A stretch of backbone with hydrogen bonds to offer, greasy side chains beside it and charges around the rim: this site asks a binder to satisfy three kinds of chemistry at once. It belongs to an ATP-dependent RNA helicase HrpB C-terminal domain-containing protein from Terriglobia, and our binder was a nanobody. Every structure and binding effect here was computed, and none was measured.

The target: MTPGRRSQRGSGFPEIAPERLRLPGGRQVRVHYERDQPPWIASRLQDFFGMRETPAVARGAVPLVVRLLAPNQRPMQMTSDLAGFWQRLYPQVRKELARRYPKHVWPERP

The starting nanobody: QVQLVETGGGLVQPGGSLRLSCTASGFSLRLFMVTWYRQAPGKQRELVAVINSLGSETNYTDSVRGRFTISRDNTKNMVYLQMNSLKPEDTAVYYCNVMDDDSWGQGTQVTVSS

Modelled complex:
Amino acid sequence: MTPGRRSQRGSGFPEIAPERLRLPGGRQVRVHYERDQPPWIASRLQDFFGMRETPAVARGAVPLVVRLLAPNQRPMQMTSDLAGFWQRLYPQVRKELARRYPKHVWPERP
Amino acid sequence: QVQLVETGGGLVQPGGSLRLSCTASGFSLRLFMVTWYRQAPGKQRELVAVINSLGSETNYTDSVRGRFTISRDNTKNMVYLQMNSLKPEDTAVYYCNVMDDDSWGQGTQVTVSS
Repeated sequence: MTPGRRSQRGSGFPEIAPERLRLPGGRQVRVHYERDQPPWIASRLQDFFGMRETPAVARGAVPLVVRLLAPNQRPMQMTSDLAGFWQRLYPQVRKELARRYPKHVWPERP
Repeated sequence: QVQLVETGGGLVQPGGSLRLSCTASGFSLRLFMVTWYRQAPGKQRELVAVINSLGSETNYTDSVRGRFTISRDNTKNMVYLQMNSLKPEDTAVYYCNVMDDDSWGQGTQVTVSS
């Protein structure tokens, strides 16, 4: 009677505290679990195009801090409210990015 | 490499205040998150405060929260750390950085002593 048996993954419950997350477009990024800070991820801003909501761990209970990087890999912003970033801040950040990185595409509605 | 210049340190009594400044020559800070770190003798460099590119969000290590304020003036290409209610444990060399790698400036010494 094997077909009706629920299987469990091994120890550690990776879906509660995953080591990596997949972003839109397929890139995987490391999740940083550090004492004294909320868990966080970092990737270039473009890797988050198409993601409206802040990613979370612990089955949605713990939102991540997202560090949004410029093309030169230096952080421009950190936020735990990605939807709010797209709505309130991205329009101004986009103007500066277009000025500094004119060869990159910065859509108005990512 | 980007190298920032820190100024404004000095000797101050406990309870006193200092304002540190951070800028870069030939590099606009406007787009970038800027972080203040500090390093006391014999200790690891530790994060103190961080500010986003537009100044919209800030964060602080717990030991300085409520006493230190990070701010920026992008028209002057400057980032500031206002340090109030200083304590002897705040004694350190303070550095600003745009996340880092190998481009640390010389820092500015803050000494809190009676």

Numbering runs sequentially along each chain, without an antibody scheme. At the start, the nanobody's CDR1 and CDR2 loops met target residues P75 to M78 and the helical face from L89 to R100, while CDR3 touched target R74 and P75. Each mutant put two swaps into the best nanobody so far, the incumbent.

## Mutant 1

We begin with F32→E and M99→W. In CDR1, F32 lay against target N72, R74 and R100; in CDR3, M99 touched target P75. The pair was flagged as probably far looser than the incumbent. No reliable pose emerged. Lost aromatic packing or tryptophan's bulk could have been responsible.

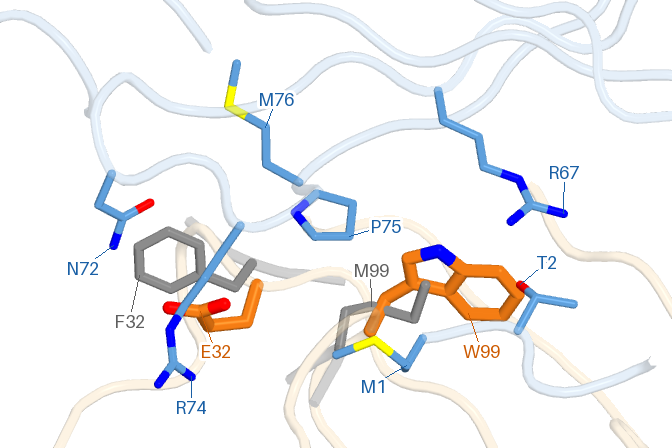
F32→E and M99→W near target N72, R74 and P75, with old side chains gray, new ones orange and target residues blue. In every panel, a dashed line is a polar contact in that particular model; a bond that most other predictions lack is treated as absent in the text.

## Mutant 2

F27→L and L31→K both fell in CDR1. F27 grazed target R100, while L31 nestled against target E96, L97 and R100. With these swaps, predicted binding ranked far below the incumbent's. The placement became uncertain, perhaps because lysine brought a charge where leucine had been packing.

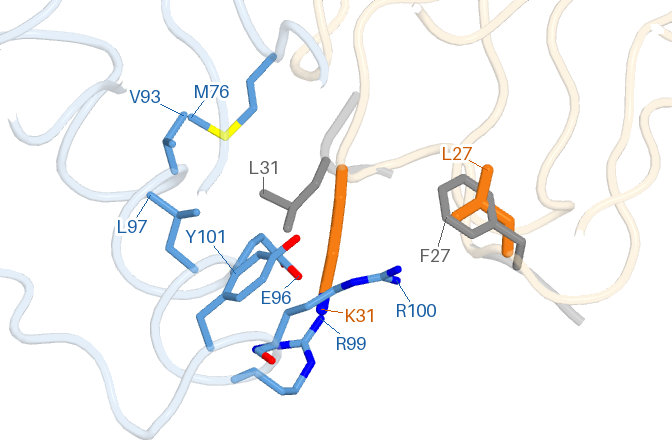
L31→K and F27→L, overlaid on the earlier pose, near target E96, L97 and R100.

## Mutant 3

In CDR2 came G55→A and E57→S. G55 had no steady partner, and E57 rested on target T79. The predicted affinity went up, and this became the incumbent. Neither new residue held a steady contact; elsewhere, F32 gained target A70 and L54 lost target L89. The contacts offered no clear explanation for the gain.

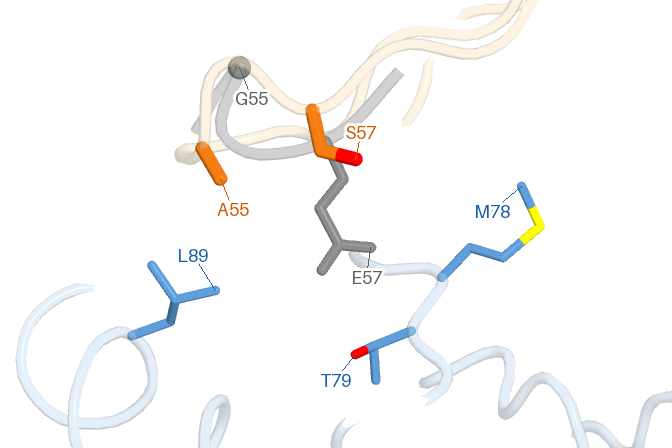
E57→S and G55→A near target M78, T79 and L89.

## Mutant 4

Now consider R30→E and N52→A. R30 in CDR1 formed a salt bridge with target E96; N52 in CDR2 touched target Q77 and hydrogen-bonded to the M78 backbone. The computed binding outlook was strongly negative. No dependable complex formed, plausibly because one swap set acid against acid and the other removed a hydrogen-bonding amide.

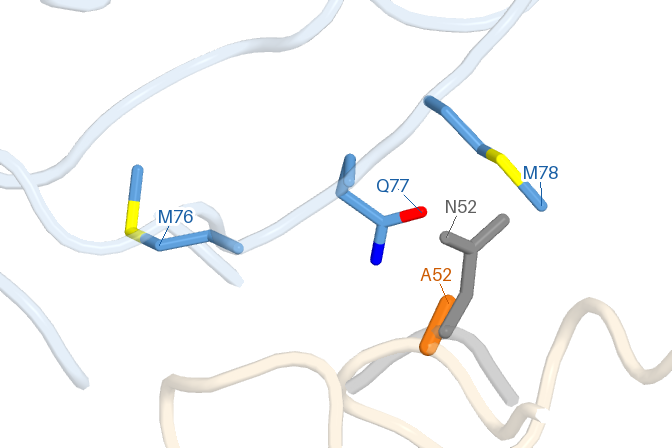
N52→A beside target M76, Q77 and M78.

## Mutant 5

F32→M came with A55→V. F32 by now touched target A70, N72 and R74, while A55 had no lasting contact. Binding was predicted to be much looser than the incumbent's. The pose was unresolved. Flexible methionine may have been a poor substitute for a flat ring, or valine may have strained CDR2.

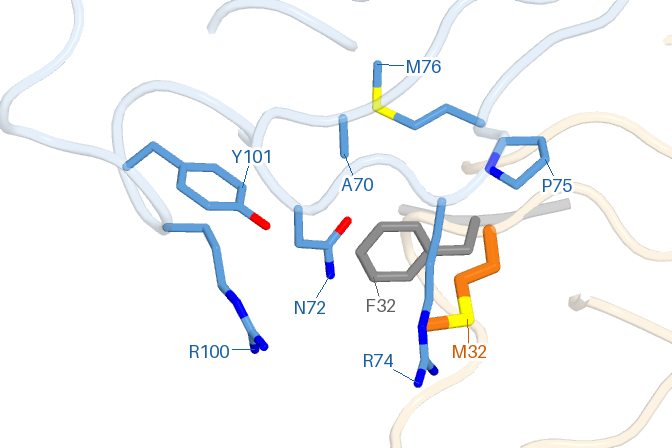
F32→M beside target A70, N72 and R74.

## Mutant 6

Next were L31→I and D100→Y. L31 sat on the target helix, and D100 in CDR3 brushed target P75. This nanobody likely ranked far below the incumbent in modelled binding. It found no convincing position. Isoleucine branches closer to the backbone, which might have spoiled the fit, but the tyrosine was equally suspect.

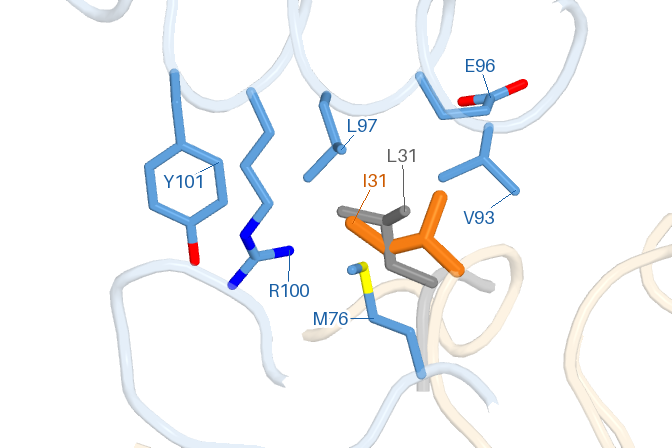
L31→I against target E96, L97 and R100.

## Mutant 7

N52→S and D101→W changed two polar contacts: N52's hydrogen bond to the target M78 backbone and, in CDR3, D101's salt bridge to target R74. The predicted affinity fell sharply. The binding mode was unclear; serine may have been too short to reach, and tryptophan could not supply the charge.

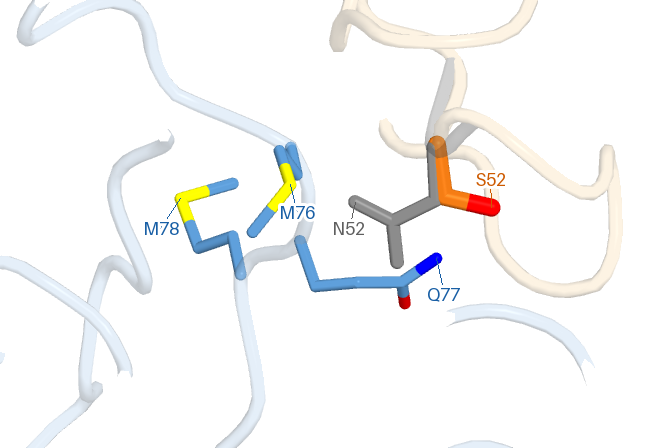
N52→S, laid onto the earlier pose, near target Q77 and M78.

## Mutant 8

Take S53→P with D100→F. S53 in CDR2 hydrogen-bonded to target Q77 and paired backbone to backbone with target M76; D100 only skimmed target P75. The modelled outlook for binding was much worse. No trustworthy pose remained. Proline lacks a backbone NH and stiffens a loop, so it may have disrupted that pairing.

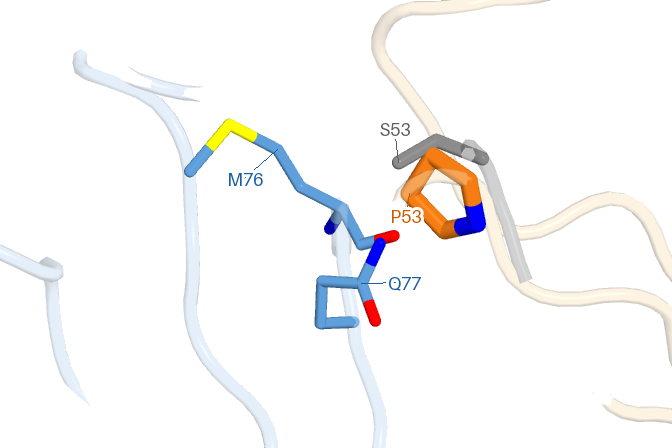
S53→P, superimposed on the earlier pose, beside target M76 and Q77.

## Mutant 9

F32→M returned, now with S53→D. F32 covered target A70, N72 and R74, and S53 bonded to target M76 and Q77. The prediction flagged this pair as far looser than the incumbent. With the placement in doubt, we can only infer a cost from losing the ring or from putting an acid near backbone carbonyls.

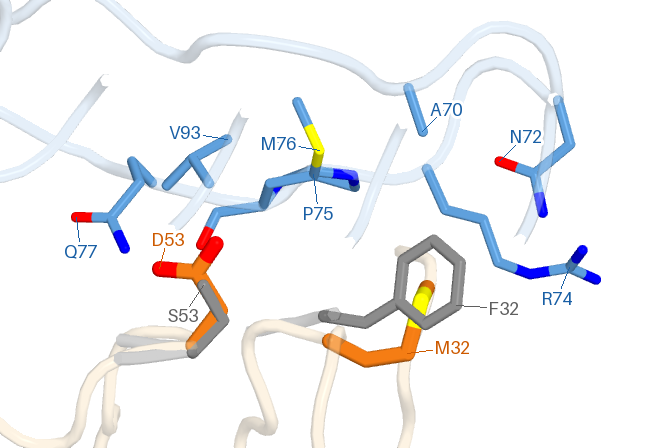
F32→M and S53→D, overlaid on the earlier pose, near target R74, M76 and Q77.

## Mutant 10

L31→M and D101→G altered the leucine on target E96, L97 and R100 and the acid paired with target R74. With them, expected binding ranked far beneath the incumbent's. No clear pose appeared. Methionine kept the greasy character, so its different shape or the missing salt bridge may have mattered.

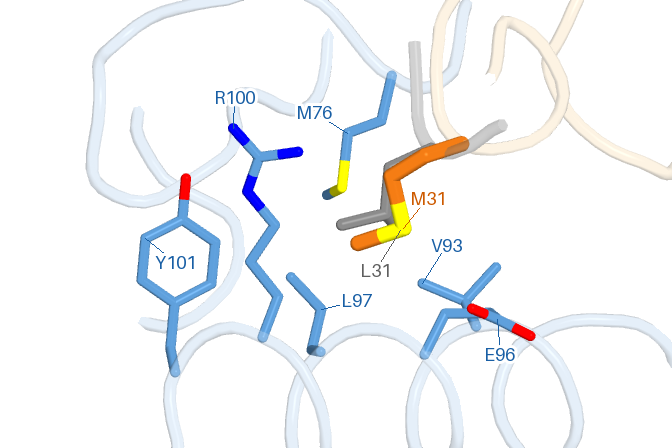
L31→M near target E96, L97 and R100.

## Mutant 11

Here S53→D joined D101→N. S53 had bonded to target M76 and Q77, and D101 to target R74. The computed affinity dropped steeply, and the complex was poorly defined. Asparagine kept aspartate's shape without its charge, but S53→D had also appeared in an earlier loser, so we cannot blame that charge alone.

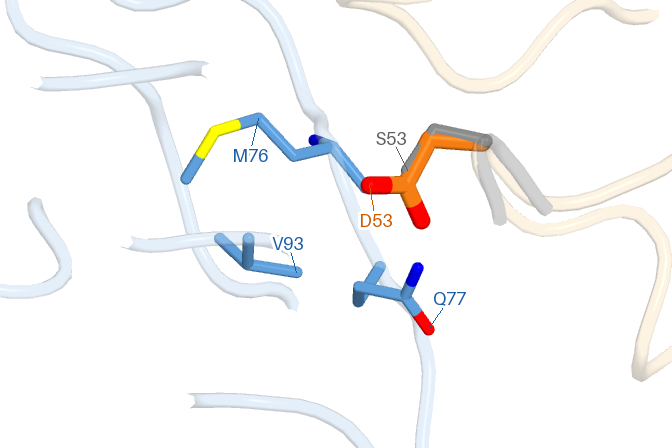
S53→D, placed on the earlier pose, near target M76, Q77 and V93.

## Mutant 12

Then came F27→H and S53→G. F27 lightly touched target N72, R74 and R100, and S53 still bonded to target M76 and Q77. The predicted binding outlook was positive, and both swaps were carried forward.

G53 held target M76 and Q77 through its backbone alone, and H27 just grazed target R100. Some packing was lost: R30 on target E96, L31 on target R100 and F32 on target N72. Serine's hydroxyl thus seemed dispensable. Glycine may have let the loop settle against the strand, though histidine could share the credit.

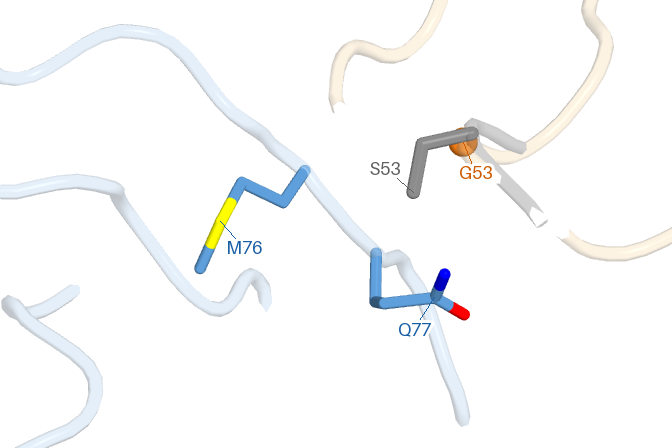
S53→G beside target M76 and Q77.

## Mutant 13

M33→Y and V98→Q followed. M33 in CDR1 made a backbone hydrogen bond with target P75 and lay along P75 to M78; V98 in CDR3 touched target R74. The pair was predicted to bind more tightly than the incumbent, and replaced it.

Y33 kept the backbone bond and packed against target P75 and M78, while Q98 stayed on target R74. S28 gained a hydrogen bond to target R100, which F32 no longer touched, and M99 reached target M78. The loops may have seated better as a group, but neither swap was tested alone.

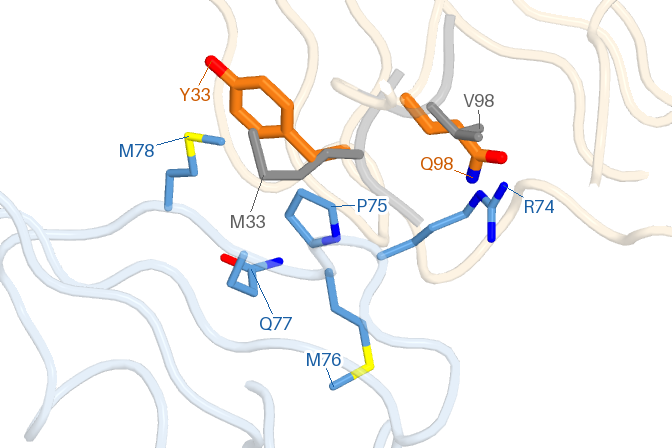
M33→Y and V98→Q along target R74 to M78.

## Mutant 14

Consider L31→Y with D100→T. In this incumbent, L31 met target V93, E96 and L97, and D100 formed a salt bridge with target R74. The mutant ranked far lower in predicted binding. Its position was uncertain; tyrosine may have crowded the helix, while threonine gave up the charge pair.

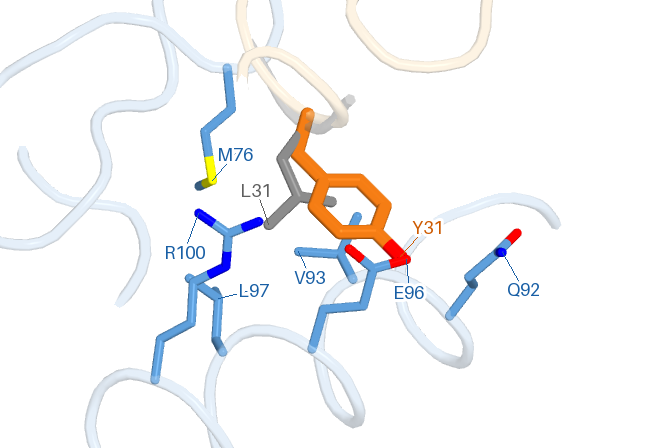
L31→Y, overlaid on the earlier pose, near target V93, E96 and L97.

## Mutant 15

L31→G and Y33→D changed the leucine on the target helix and the ring on target P75 and M78. The modelled affinity went far down. No credible pose survived, probably because both swaps stripped nonpolar surface from CDR1.

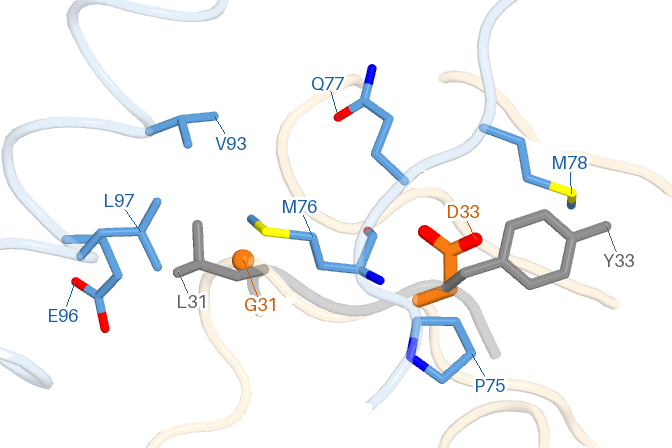
L31→G and Y33→D near target P75, M78, V93 and L97.

## Mutant 16

Next came F32→D and G53→V. F32 lay on target A70, R74 and M76, and G53's backbone bonded to target M76 and Q77. The binding forecast was strongly negative, with no settled pose. Aspartate may have suited the partly greasy patch poorly, and valine may have crowded the strand.

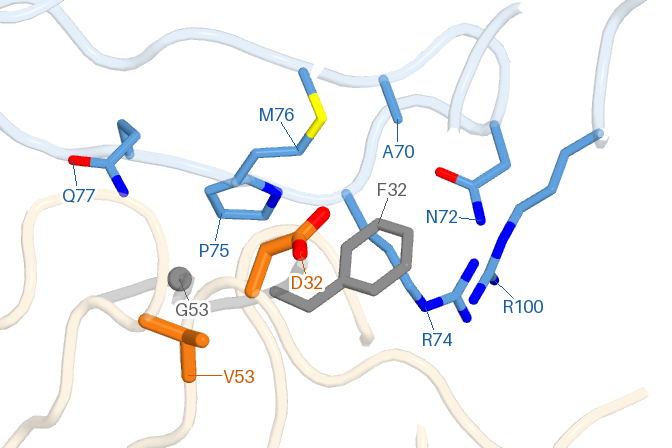
F32→D and G53→V, laid onto the earlier pose, near target A70, R74, M76 and Q77.

## Mutant 17

L31→Y reappeared with Y33→H. L31 touched target V93, E96 and L97, and Y33 touched target P75 and M78. This pair was flagged as probably much looser than the incumbent. The geometry was unreliable, leaving excess bulk at 31 and a smaller, more polar ring at 33 as possible causes.

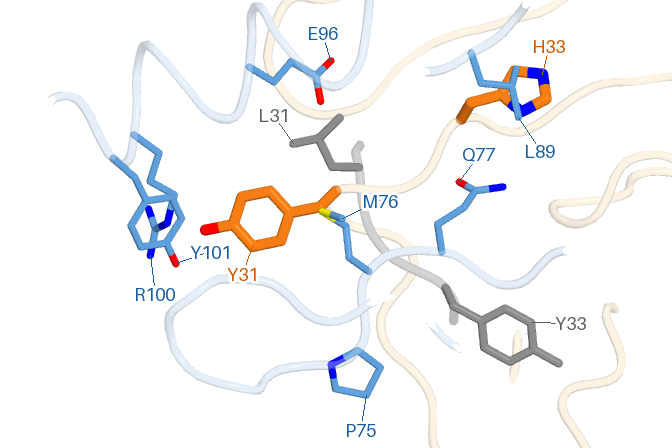
L31→Y and Y33→H near target P75, M78 and E96.

## Mutant 18

Y33→E and N52→D involved the ring on target P75 and M78 and the amide bonded to that M78's backbone. With these swaps, predicted binding fell far below the incumbent's. No firm placement emerged. Two acids may have been costly to bury, and aspartate lacks asparagine's hydrogen-bond donor.

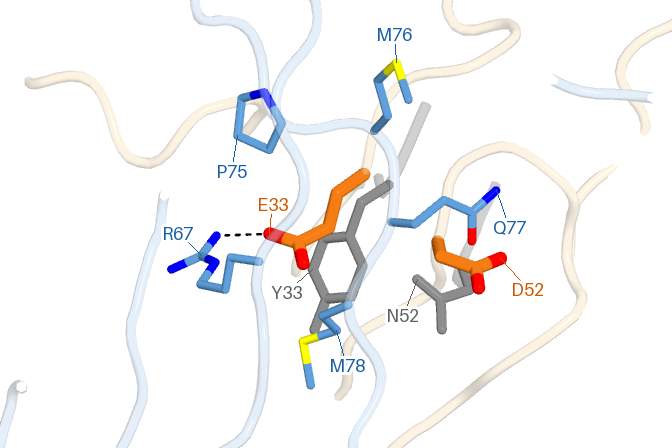
Y33→E and N52→D along target P75 to M78.

## Mutant 19

L31→I was paired with L54→K. Both leucines faced the helical surface, L31 at target V93, E96 and L97, and L54, in CDR2, at target L89 and Q92. The expected affinity was sharply down, and the pose indeterminate. Isoleucine's shape was again suspect, though lysine's charge beside target L89 could also explain it.

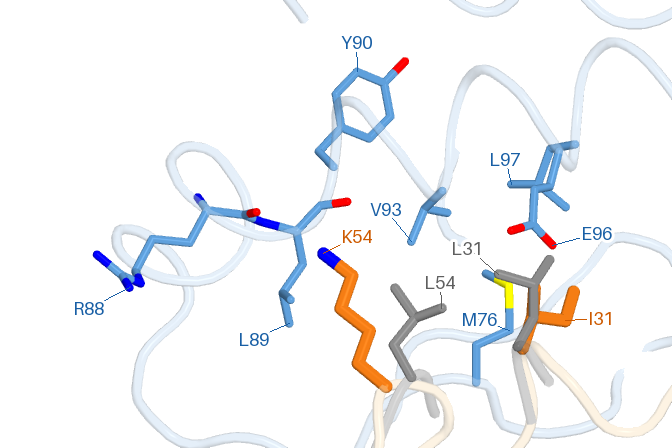
L31→I and L54→K, superimposed on the earlier pose, near target L89, V93 and L97.

## What this target wants

The best design was mutant 13, carrying F27→H, M33→Y, S53→G, G55→A, E57→S and V98→Q. It was predicted to bind far better than the start, with a confidently modelled interface.

Its sequence: QVQLVETGGGLVQPGGSLRLSCTASGHSLRLFYVTWYRQAPGKQRELVAVINGLASSTNYTDSVRGRFTISRDNTKNMVYLQMNSLKPEDTAVYYCNQMDDDSWGQGTQVTVSS

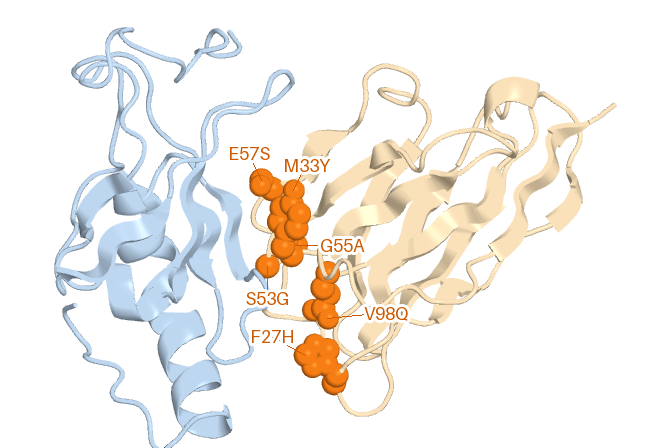
The final complex, with the target pale blue, the binder pale orange and side chains changed from the start as orange spheres.

So what should you take away? The predictions favored backbone pairing at the centre: binder 33 with target P75, and binder 53 with target M76. Around it, they favored tyrosine at 33 alongside glutamine at 98, glycine at 53, and asparagine at 52 to reach the target M78 backbone. Nonpolar packing came from L31 and L54 on the helical face, F32 on target A70, R74 and M76, and M99 on target P75 and M78. At the rim, R30 paired with target E96, S28 with target R100, and a CDR3 aspartate with target R74.

The predictions disfavored mutants that replaced L31, F32 or N52, even conservatively, put acids at 32, 33, 52 or 53, placed proline or valine at 53, or removed D100 or D101. Because every swap had a companion, each of these preferences remains an inference from pairs.